# Lab notebook: a nanobody against a VapC-family toxin

The most distinctive residue of this site is an arginine. It sits on a helix of the target, and its positive charge is within reach of several binder side chains at once. The target is a VapC-family ribonuclease toxin from Actinomycetes, possibly one domain of it; such toxins cut RNA. The binder is a nanobody, a single antibody domain with three variable loops, CDR1 to CDR3. Nothing here was tested at the bench: the structures and every effect on binding are model predictions.

Target sequence: MRALLDVKVLLALLDRDHVDHERARAWITGQIERGWASCAITQNGVVRVISQPRYPSPISVAHAIDLLSRATHTRYHELWSCTV

Starting nanobody: QVQLQESGGGLVQAGGSLRLSCKASGITSRINLMTWYRQAPGKERELVALITKGGITDTVDSVKGRFTISRDNVQNTVYLEMNNLKPEDTAVYYCNAFVSRDWADYWGQGTQVTVSS

Predicted structure:
């Protein structure tokens, strides 16, 4: 079953310096063939958090968008509608 | 594992053309996405163009109409055809391969492109 990822999991995946990065990578590797999903609110949340000056290893908004675009340009990813 | 080797960079006059190549070796059947990035001195690395395993391509607006990404699956090589080159295109160009199954990136060492006015 396809898994919808939240901000915390996406942050851990996109940021190689994240304390949970390797744990998140291990999990997604076991999930990838079943696919994953994200929604626009979650993607925007990741970009805002990782680009904040207080984030441990912050990156620019443009760089964060590049990382998300690269990660989602695969047949394993679907963009879902966000439900409140 | 995947290894990437870029080639085709060099010095060219403004308005000229170059074709960059990125040859992939290793477990190339698992590559989901090939991307060209560039980095000019003192600037952040930026996306230029990408091609998916399924053949979908995209380019950034600043190079749209001038750069074309393509792939030769027999030679496991991705190309960046760069036309009407401008001094602002001067950068080191990097190839990246993303393998979604391992959530892993592989990078080439880069090739220098210098566009003289």

Numbering is sequential along each chain. The arginine is the target's R70. In the starting model, the binder's L33 (CDR1) packs on it, Y37 (framework) hydrogen-bonds to it, and D105 (CDR3) forms a salt bridge with it. The rest of CDR3 reaches the target's helices, the W36 strand and the loop around T74 and Y76. Each mutant below is compared with the working design, the best one so far.

## R101->N + W103->F

In the presence of R101->N + W103->F, predicted binding to the target appears diminished, so the start remains the working design. Both residues are in CDR3. R101 forms a salt bridge with the target's E33 and packs on I32 and Y76. W103 packs on L13, R25, I28, W36 and A71, its side chain hydrogen-bonds to L13's backbone, and its own backbone hydrogen-bonds to R25. The mutant has no reliable modelled placement. Asparagine has no charge to offer E33, and phenylalanine is smaller than tryptophan and lacks its polar group; either loss could contribute.

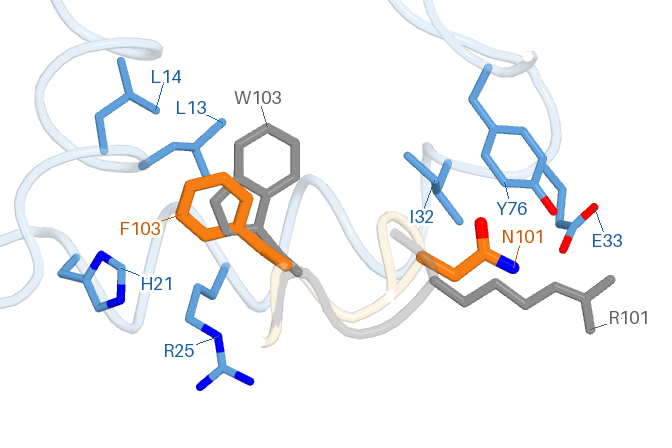
Close-up of R101->N + W103->F, laid onto the earlier design's pose, near target residues L13, R25, I32, E33 and Y76, with old side chains gray, new ones orange and the target blue. Each close-up shows one of several predicted models, with close polar atoms joined by dashes; only those that persist from model to model count as bonds in the text.

## L33->H + W103->H

Binding of the target by this binder after L33->H + W103->H deteriorates, the model predicts. The working design is unchanged. L33 packs on the target's R70 and H73, while W103 fills the mostly greasy patch described above. No trustworthy pose emerges for the histidines. Histidine is smaller and more polar than tryptophan, which probably suits that patch poorly, but the pair cannot be separated here.

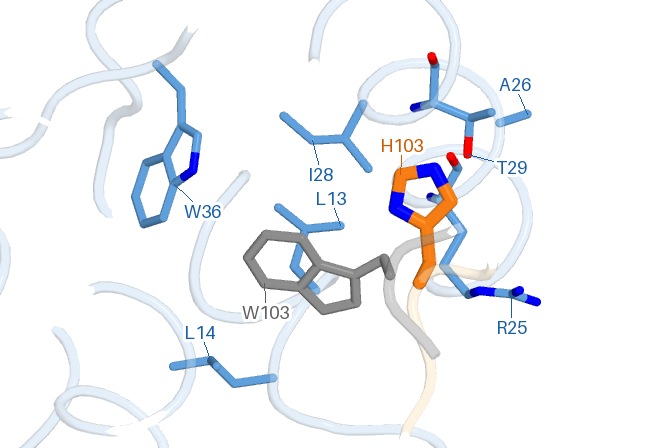
Close-up of W103->H, laid onto the earlier design's pose, near target residues L13, R25, I28 and W36.

## F98->W + S100->A

Comment attached to F98->W + S100->A: seems to help binding, by a large predicted margin. Both replacements are carried forward. In CDR3, F98 makes only slight contact with the target's R70 and A71; W98 packs firmly on A71. S100 gives up its hydrogen bond to T74, but A100 still packs on I32 and Y76. Nearby, N32 now packs on T74, Y37 on D66, and N96 hydrogen-bonds to R70. The larger aromatic ring may cover more of the helix, though the two replacements are not tested apart.

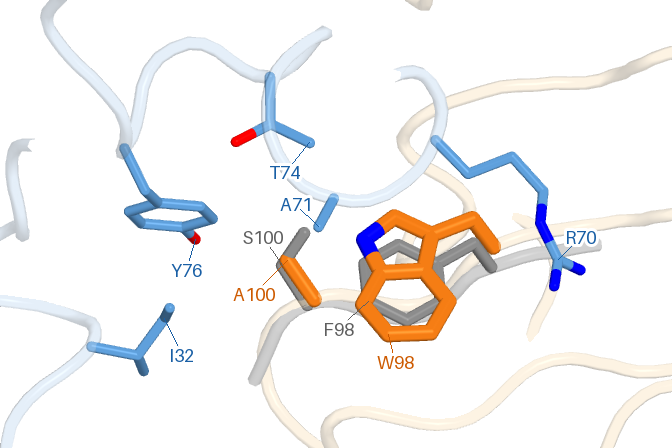
Close-up of F98->W + S100->A near target residues I32, R70, A71, T74 and Y76.

## R30->S

For binding to the target, R30->S is beneficial, by the model's prediction, and it joins the working design. Position 30 is in CDR1, and neither the arginine nor the serine holds a steady contact with the target. The one recorded change is a loss, N96's hydrogen bond to R70. The contacts therefore do not explain the gain.

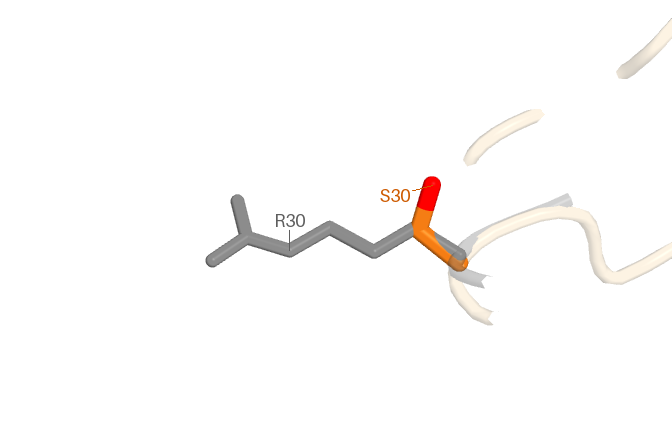
Close-up of R30->S, with no target residue close enough to be drawn.

## W103->F + D105->H

For the W103->F + D105->H variant, we'd expect binding to be much weaker than the working design's, which stands. W103 keeps all its original contacts before the change, and D105 now forms salt bridges with both R16 and R70 of the target. The mutant's placement is unresolved. Histidine cannot supply the negative charge that pairs with two arginines, a likely cost on top of the smaller ring at 103.

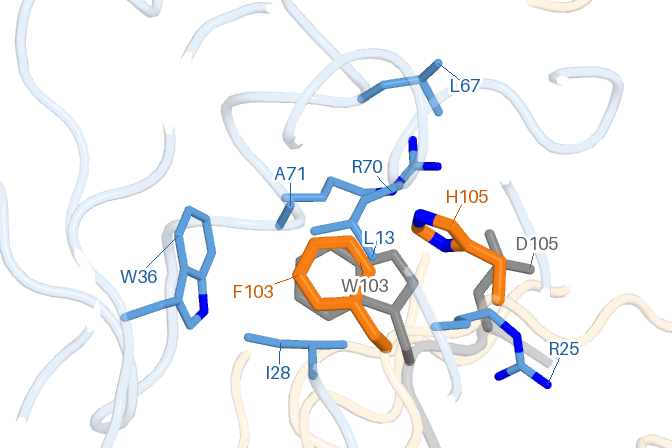
Close-up of W103->F + D105->H near target residues L13, R25, I28, W36 and R70.

## N32->D + D102->I

The N32->D + D102->I variant's affinity probably rises above the working design's, by a plain margin. Both replacements are carried forward. In CDR1, N32 packs on the target's T74; D32 keeps that packing and adds a hydrogen bond. In CDR3, residue 102 hydrogen-bonds to R25 through its backbone, before and after. That may be why the side chain can change so much there. N96 now packs on R70, while A100 loses its contact with I32. The gain belongs to the pair.

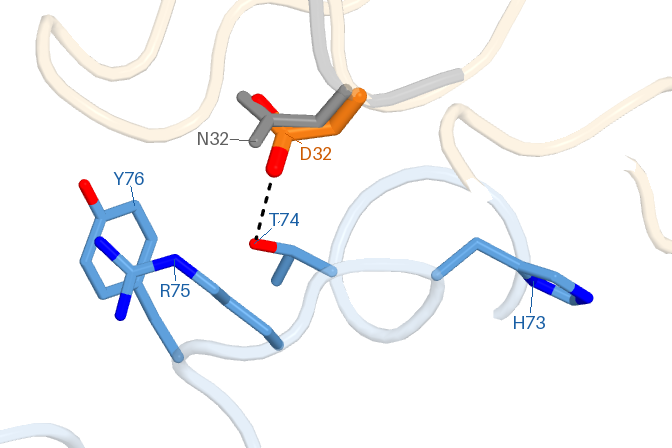
Close-up of N32->D near target residues H73, T74, R75 and Y76.

## A100->R

In the presence of A100->R, predicted binding to the target appears greatly diminished, and the working design is kept. A100 is a small CDR3 residue packed on the target's T74 and Y76. The arginine mutant has no dependable pose. A long, charged side chain probably does not fit where a methyl group sat close against the loop.

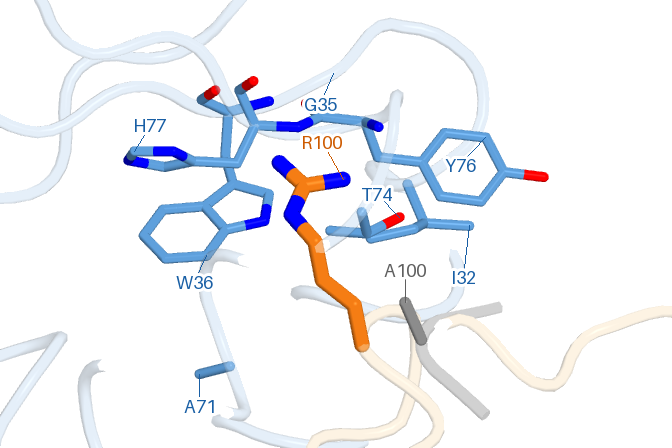
Close-up of A100->R, laid onto the earlier design's pose, near target residues I32, W36, A71, T74 and Y76.

## W103->Y

Binding of the target by this binder after W103->Y deteriorates severely, according to the model; the working design stays. This replacement tests position 103 alone. Tyrosine is aromatic and has a polar group, yet the model finds no settled placement for it. Its smaller ring system probably cannot fill the space tryptophan occupies among L13, R25, I28, W36 and A71.

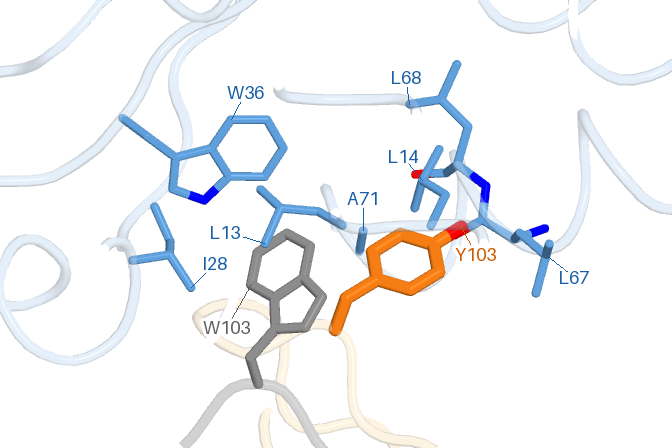
Close-up of W103->Y, laid onto the earlier design's pose, near target residues L13, I28, W36 and A71.

## N96->R

Comment attached to N96->R: seems to hurt binding, with a large predicted loss. The working design is unchanged. N96, in CDR3, packs on the target's R70. The mutant's pose is uncertain, but an arginine here would bring positive charge towards positive charge, and repulsion is a reasonable suspect.

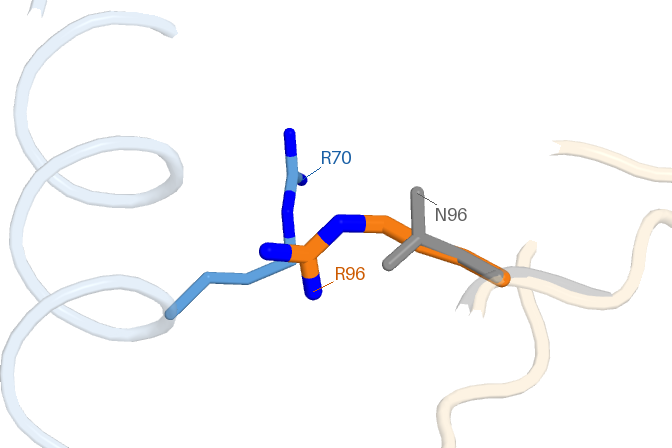
Close-up of N96->R, laid onto the earlier design's pose, near target residue R70.

## W98->M + I102->Y

For binding to the target, W98->M + I102->Y is very harmful, the model predicts, and neither replacement is kept. W98 packs on R70 and A71, and its side chain hydrogen-bonds to R70's backbone. I102 contacts R25 through its backbone. The mutant's interface cannot be modelled with confidence. Methionine has neither the aromatic surface nor the polar group of tryptophan, which may account for part of the loss; the share due to Y102 is unknown.

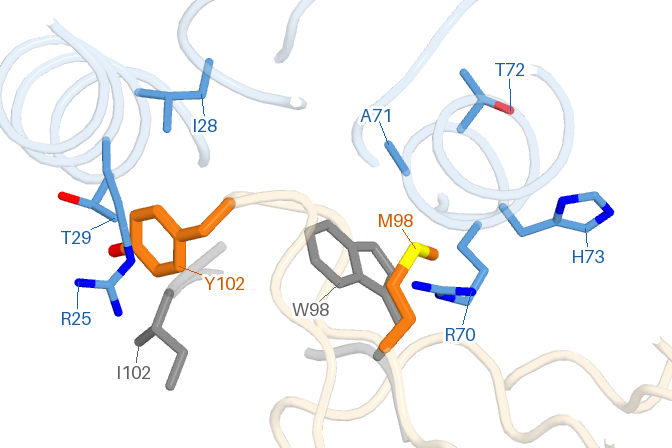
Close-up of W98->M + I102->Y, laid onto the earlier design's pose, near target residues R25, I28, R70, A71 and H73.

## D32->E + L50->M

For the D32->E + L50->M variant, we'd expect binding to be weaker than the working design's, which stands. E32 keeps its charge and packs on the target's T74 and Y76, but loses the hydrogen bond to T74. In CDR2, M50 packs on H73, which L50 only grazes. L47 gains packing on D66 and D105 on R70, while Y37 loses its hydrogen bonds to D66 and R70, and N96 its packing on R70. The longer acid may sit less well beside T74, and the polar losses may outweigh the added packing.

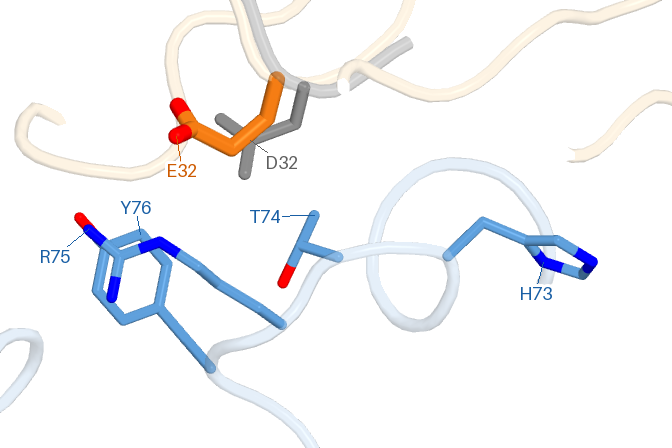
Close-up of D32->E near target residues H73, T74, R75 and Y76.

## L33->V

The L33->V variant's affinity probably stays level with the working design's, so L33 is retained. V33 packs on R70 and H73 of the target just as leucine does. Elsewhere, L47 packs on D66, T52 packs on H73 and N96 hydrogen-bonds to R70, while D32 loses its hydrogen bond to T74 and Y37 those to D66 and R70. Another modest greasy side chain appears to serve here, with gains and losses roughly balancing.

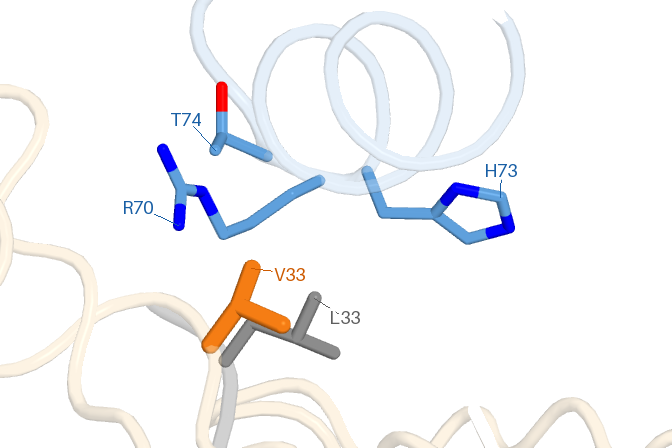
Close-up of L33->V near target residues R70, H73 and T74.

## D32->N + I102->M

In the presence of D32->N + I102->M, predicted binding to the target appears greatly diminished; the working design is kept. N32 restores the starting residue and removes the charge beside T74, while M102 replaces isoleucine near R25. With no firm pose, the contacts do not show which replacement matters more.

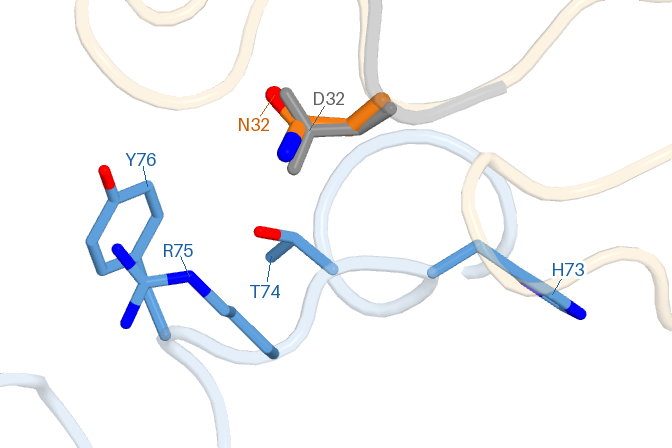
Close-up of D32->N, laid onto the earlier design's pose, near target residues H73, T74, R75 and Y76.

## A100->V + W103->M

Binding of the target by this binder after A100->V + W103->M deteriorates badly in the prediction, and the working design stays. A100 packs on T74 and Y76; W103 holds its usual patch. The mutant's new contacts are unresolved. Methionine is greasy but not aromatic, and probably fills tryptophan's place poorly. Valine's extra bulk at 100 may also cost something.

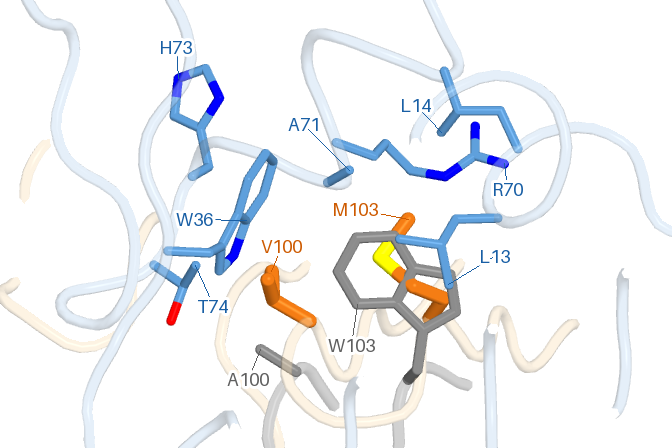
Close-up of A100->V + W103->M, laid onto the earlier design's pose, near target residues L13, W36, A71, H73 and T74.

## I102->L + D105->Q

Comment attached to I102->L + D105->Q: seems to hurt binding, in the model's estimate. The working design is unchanged. L102 keeps the backbone hydrogen bond to the target's R25. Q105 keeps only a hydrogen bond to R70, where D105 has salt bridges with R16 and R70. R101 gains packing on Y76, and N96 loses its packing on R70. Losing the negative charge is the likeliest cost, though the two replacements came together.

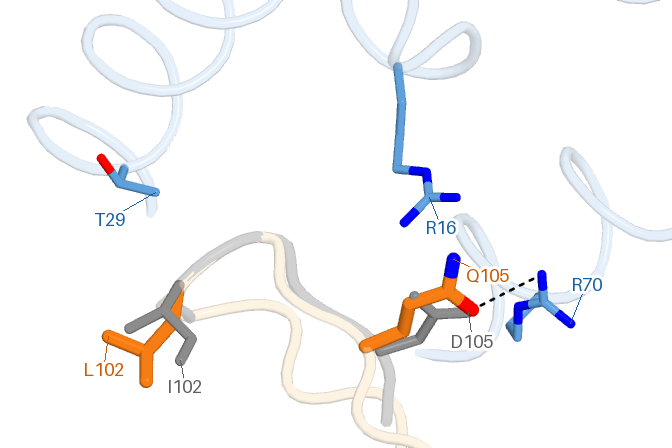
Close-up of I102->L + D105->Q near target residues R16, T29 and R70.

## L33->Y + R101->P

For binding to the target, L33->Y + R101->P is very harmful, by prediction, and is not carried forward. L33 packs on R70 and H73; R101 forms the salt bridge with E33. Proline has no charge to maintain that bridge, and tyrosine is much bulkier than leucine. Either could contribute, and the lack of a clear pose leaves the question open.

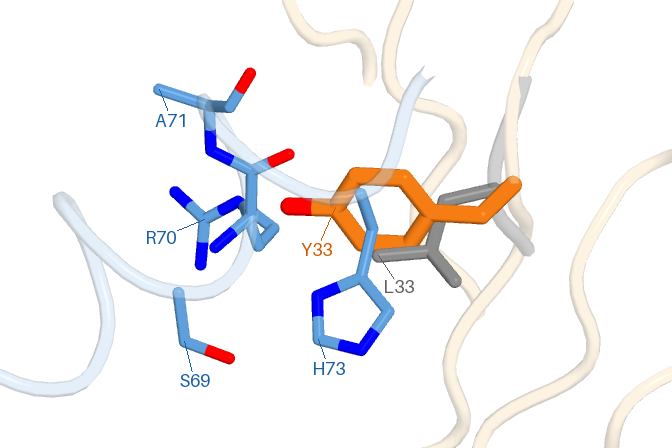
Close-up of L33->Y, laid onto the earlier design's pose, near target residues S69, R70, A71 and H73.

## D32->Y + L50->Y

For the D32->Y + L50->Y variant, we'd expect binding to be far weaker than the working design's, which stands. D32 both packs on and hydrogen-bonds to the target's T74, and L50 lies lightly against H73. No convincing placement is found for the tyrosines. Two large rings replacing smaller side chains may crowd this edge, and the acid's charge is lost as well.

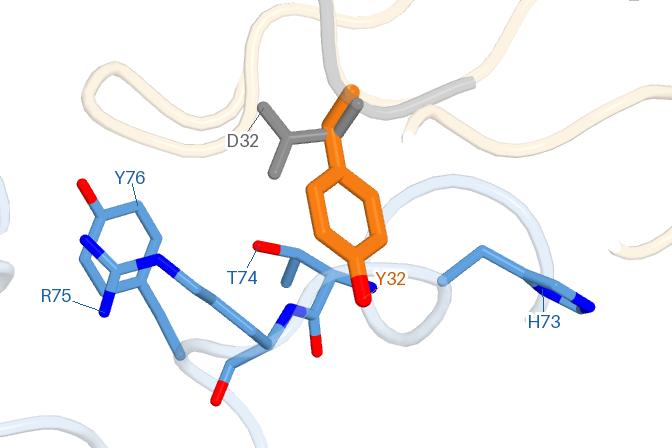
Close-up of D32->Y, laid onto the earlier design's pose, near target residues H73, T74, R75 and Y76.

## L33->K + W103->F

The L33->K + W103->F variant's affinity probably sinks far below the working design's. Lysine would put a positive charge where L33 packs on the target's R70 and H73, and phenylalanine again shrinks the ring at 103. Both changes look unfavorable, but the mutant's pose is unreliable and their shares cannot be divided.

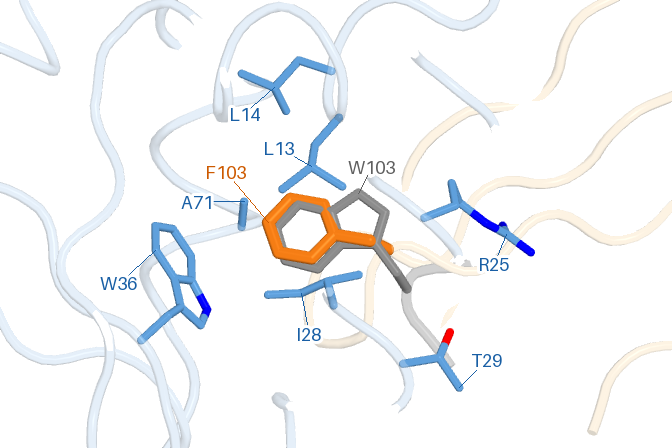
Close-up of W103->F near target residues L13, R25, I28, W36 and A71.

## The final design

The overall best is the working design that came out of N32->D + D102->I. It differs from the start by R30->S, N32->D, F98->W, S100->A and D102->I, and its predicted binding is far stronger.

Final nanobody: QVQLQESGGGLVQAGGSLRLSCKASGITSSIDLMTWYRQAPGKERELVALITKGGITDTVDSVKGRFTISRDNVQNTVYLEMNNLKPEDTAVYYCNAWVARIWADYWGQGTQVTVSS

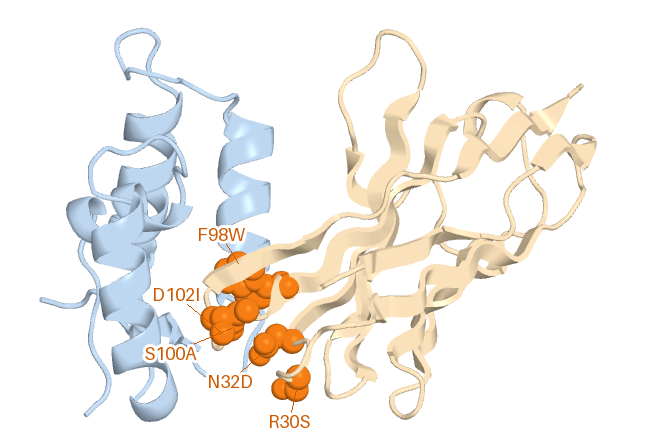
The whole final complex, with the target pale blue, the binder pale orange and the side chains that differ from the start shown as orange spheres.

## What this target wants from a binder

The predictions favor a CDR3 anchored by tryptophan at 103, set among the target's L13, R25, I28, W36 and A71. Tyrosine alone fails there by a wide margin, and phenylalanine, histidine and methionine all appear in weaker mutants. A second tryptophan, at 98, is favored against R70 and A71, though it was only ever changed alongside another residue.

The target's arginines call for negative charge. Aspartate at 105 suits R16 and R70; histidine and glutamine there both came in weaker pairs. Added positive charge is best avoided near R70, as N96->R suggests. Arginine at 101 is worth keeping for E33, again on paired evidence.

Close to T74, aspartate at 32 looks better than asparagine, glutamate or tyrosine, but no trial isolates it. Position 100 should stay small: arginine is strongly disfavored, and valine appears only in a failing pair. Position 33 accepts leucine or valine. Position 102 touches R25 through its backbone, and isoleucine is the best choice seen, without proof that it acts alone. Serine at 30 helps for reasons the contacts do not reveal.

Two binder residues remain untested: R45 lies near R70 and K53 near R75, like charges facing each other. Neutral or acidic replacements there would be sensible next mutants.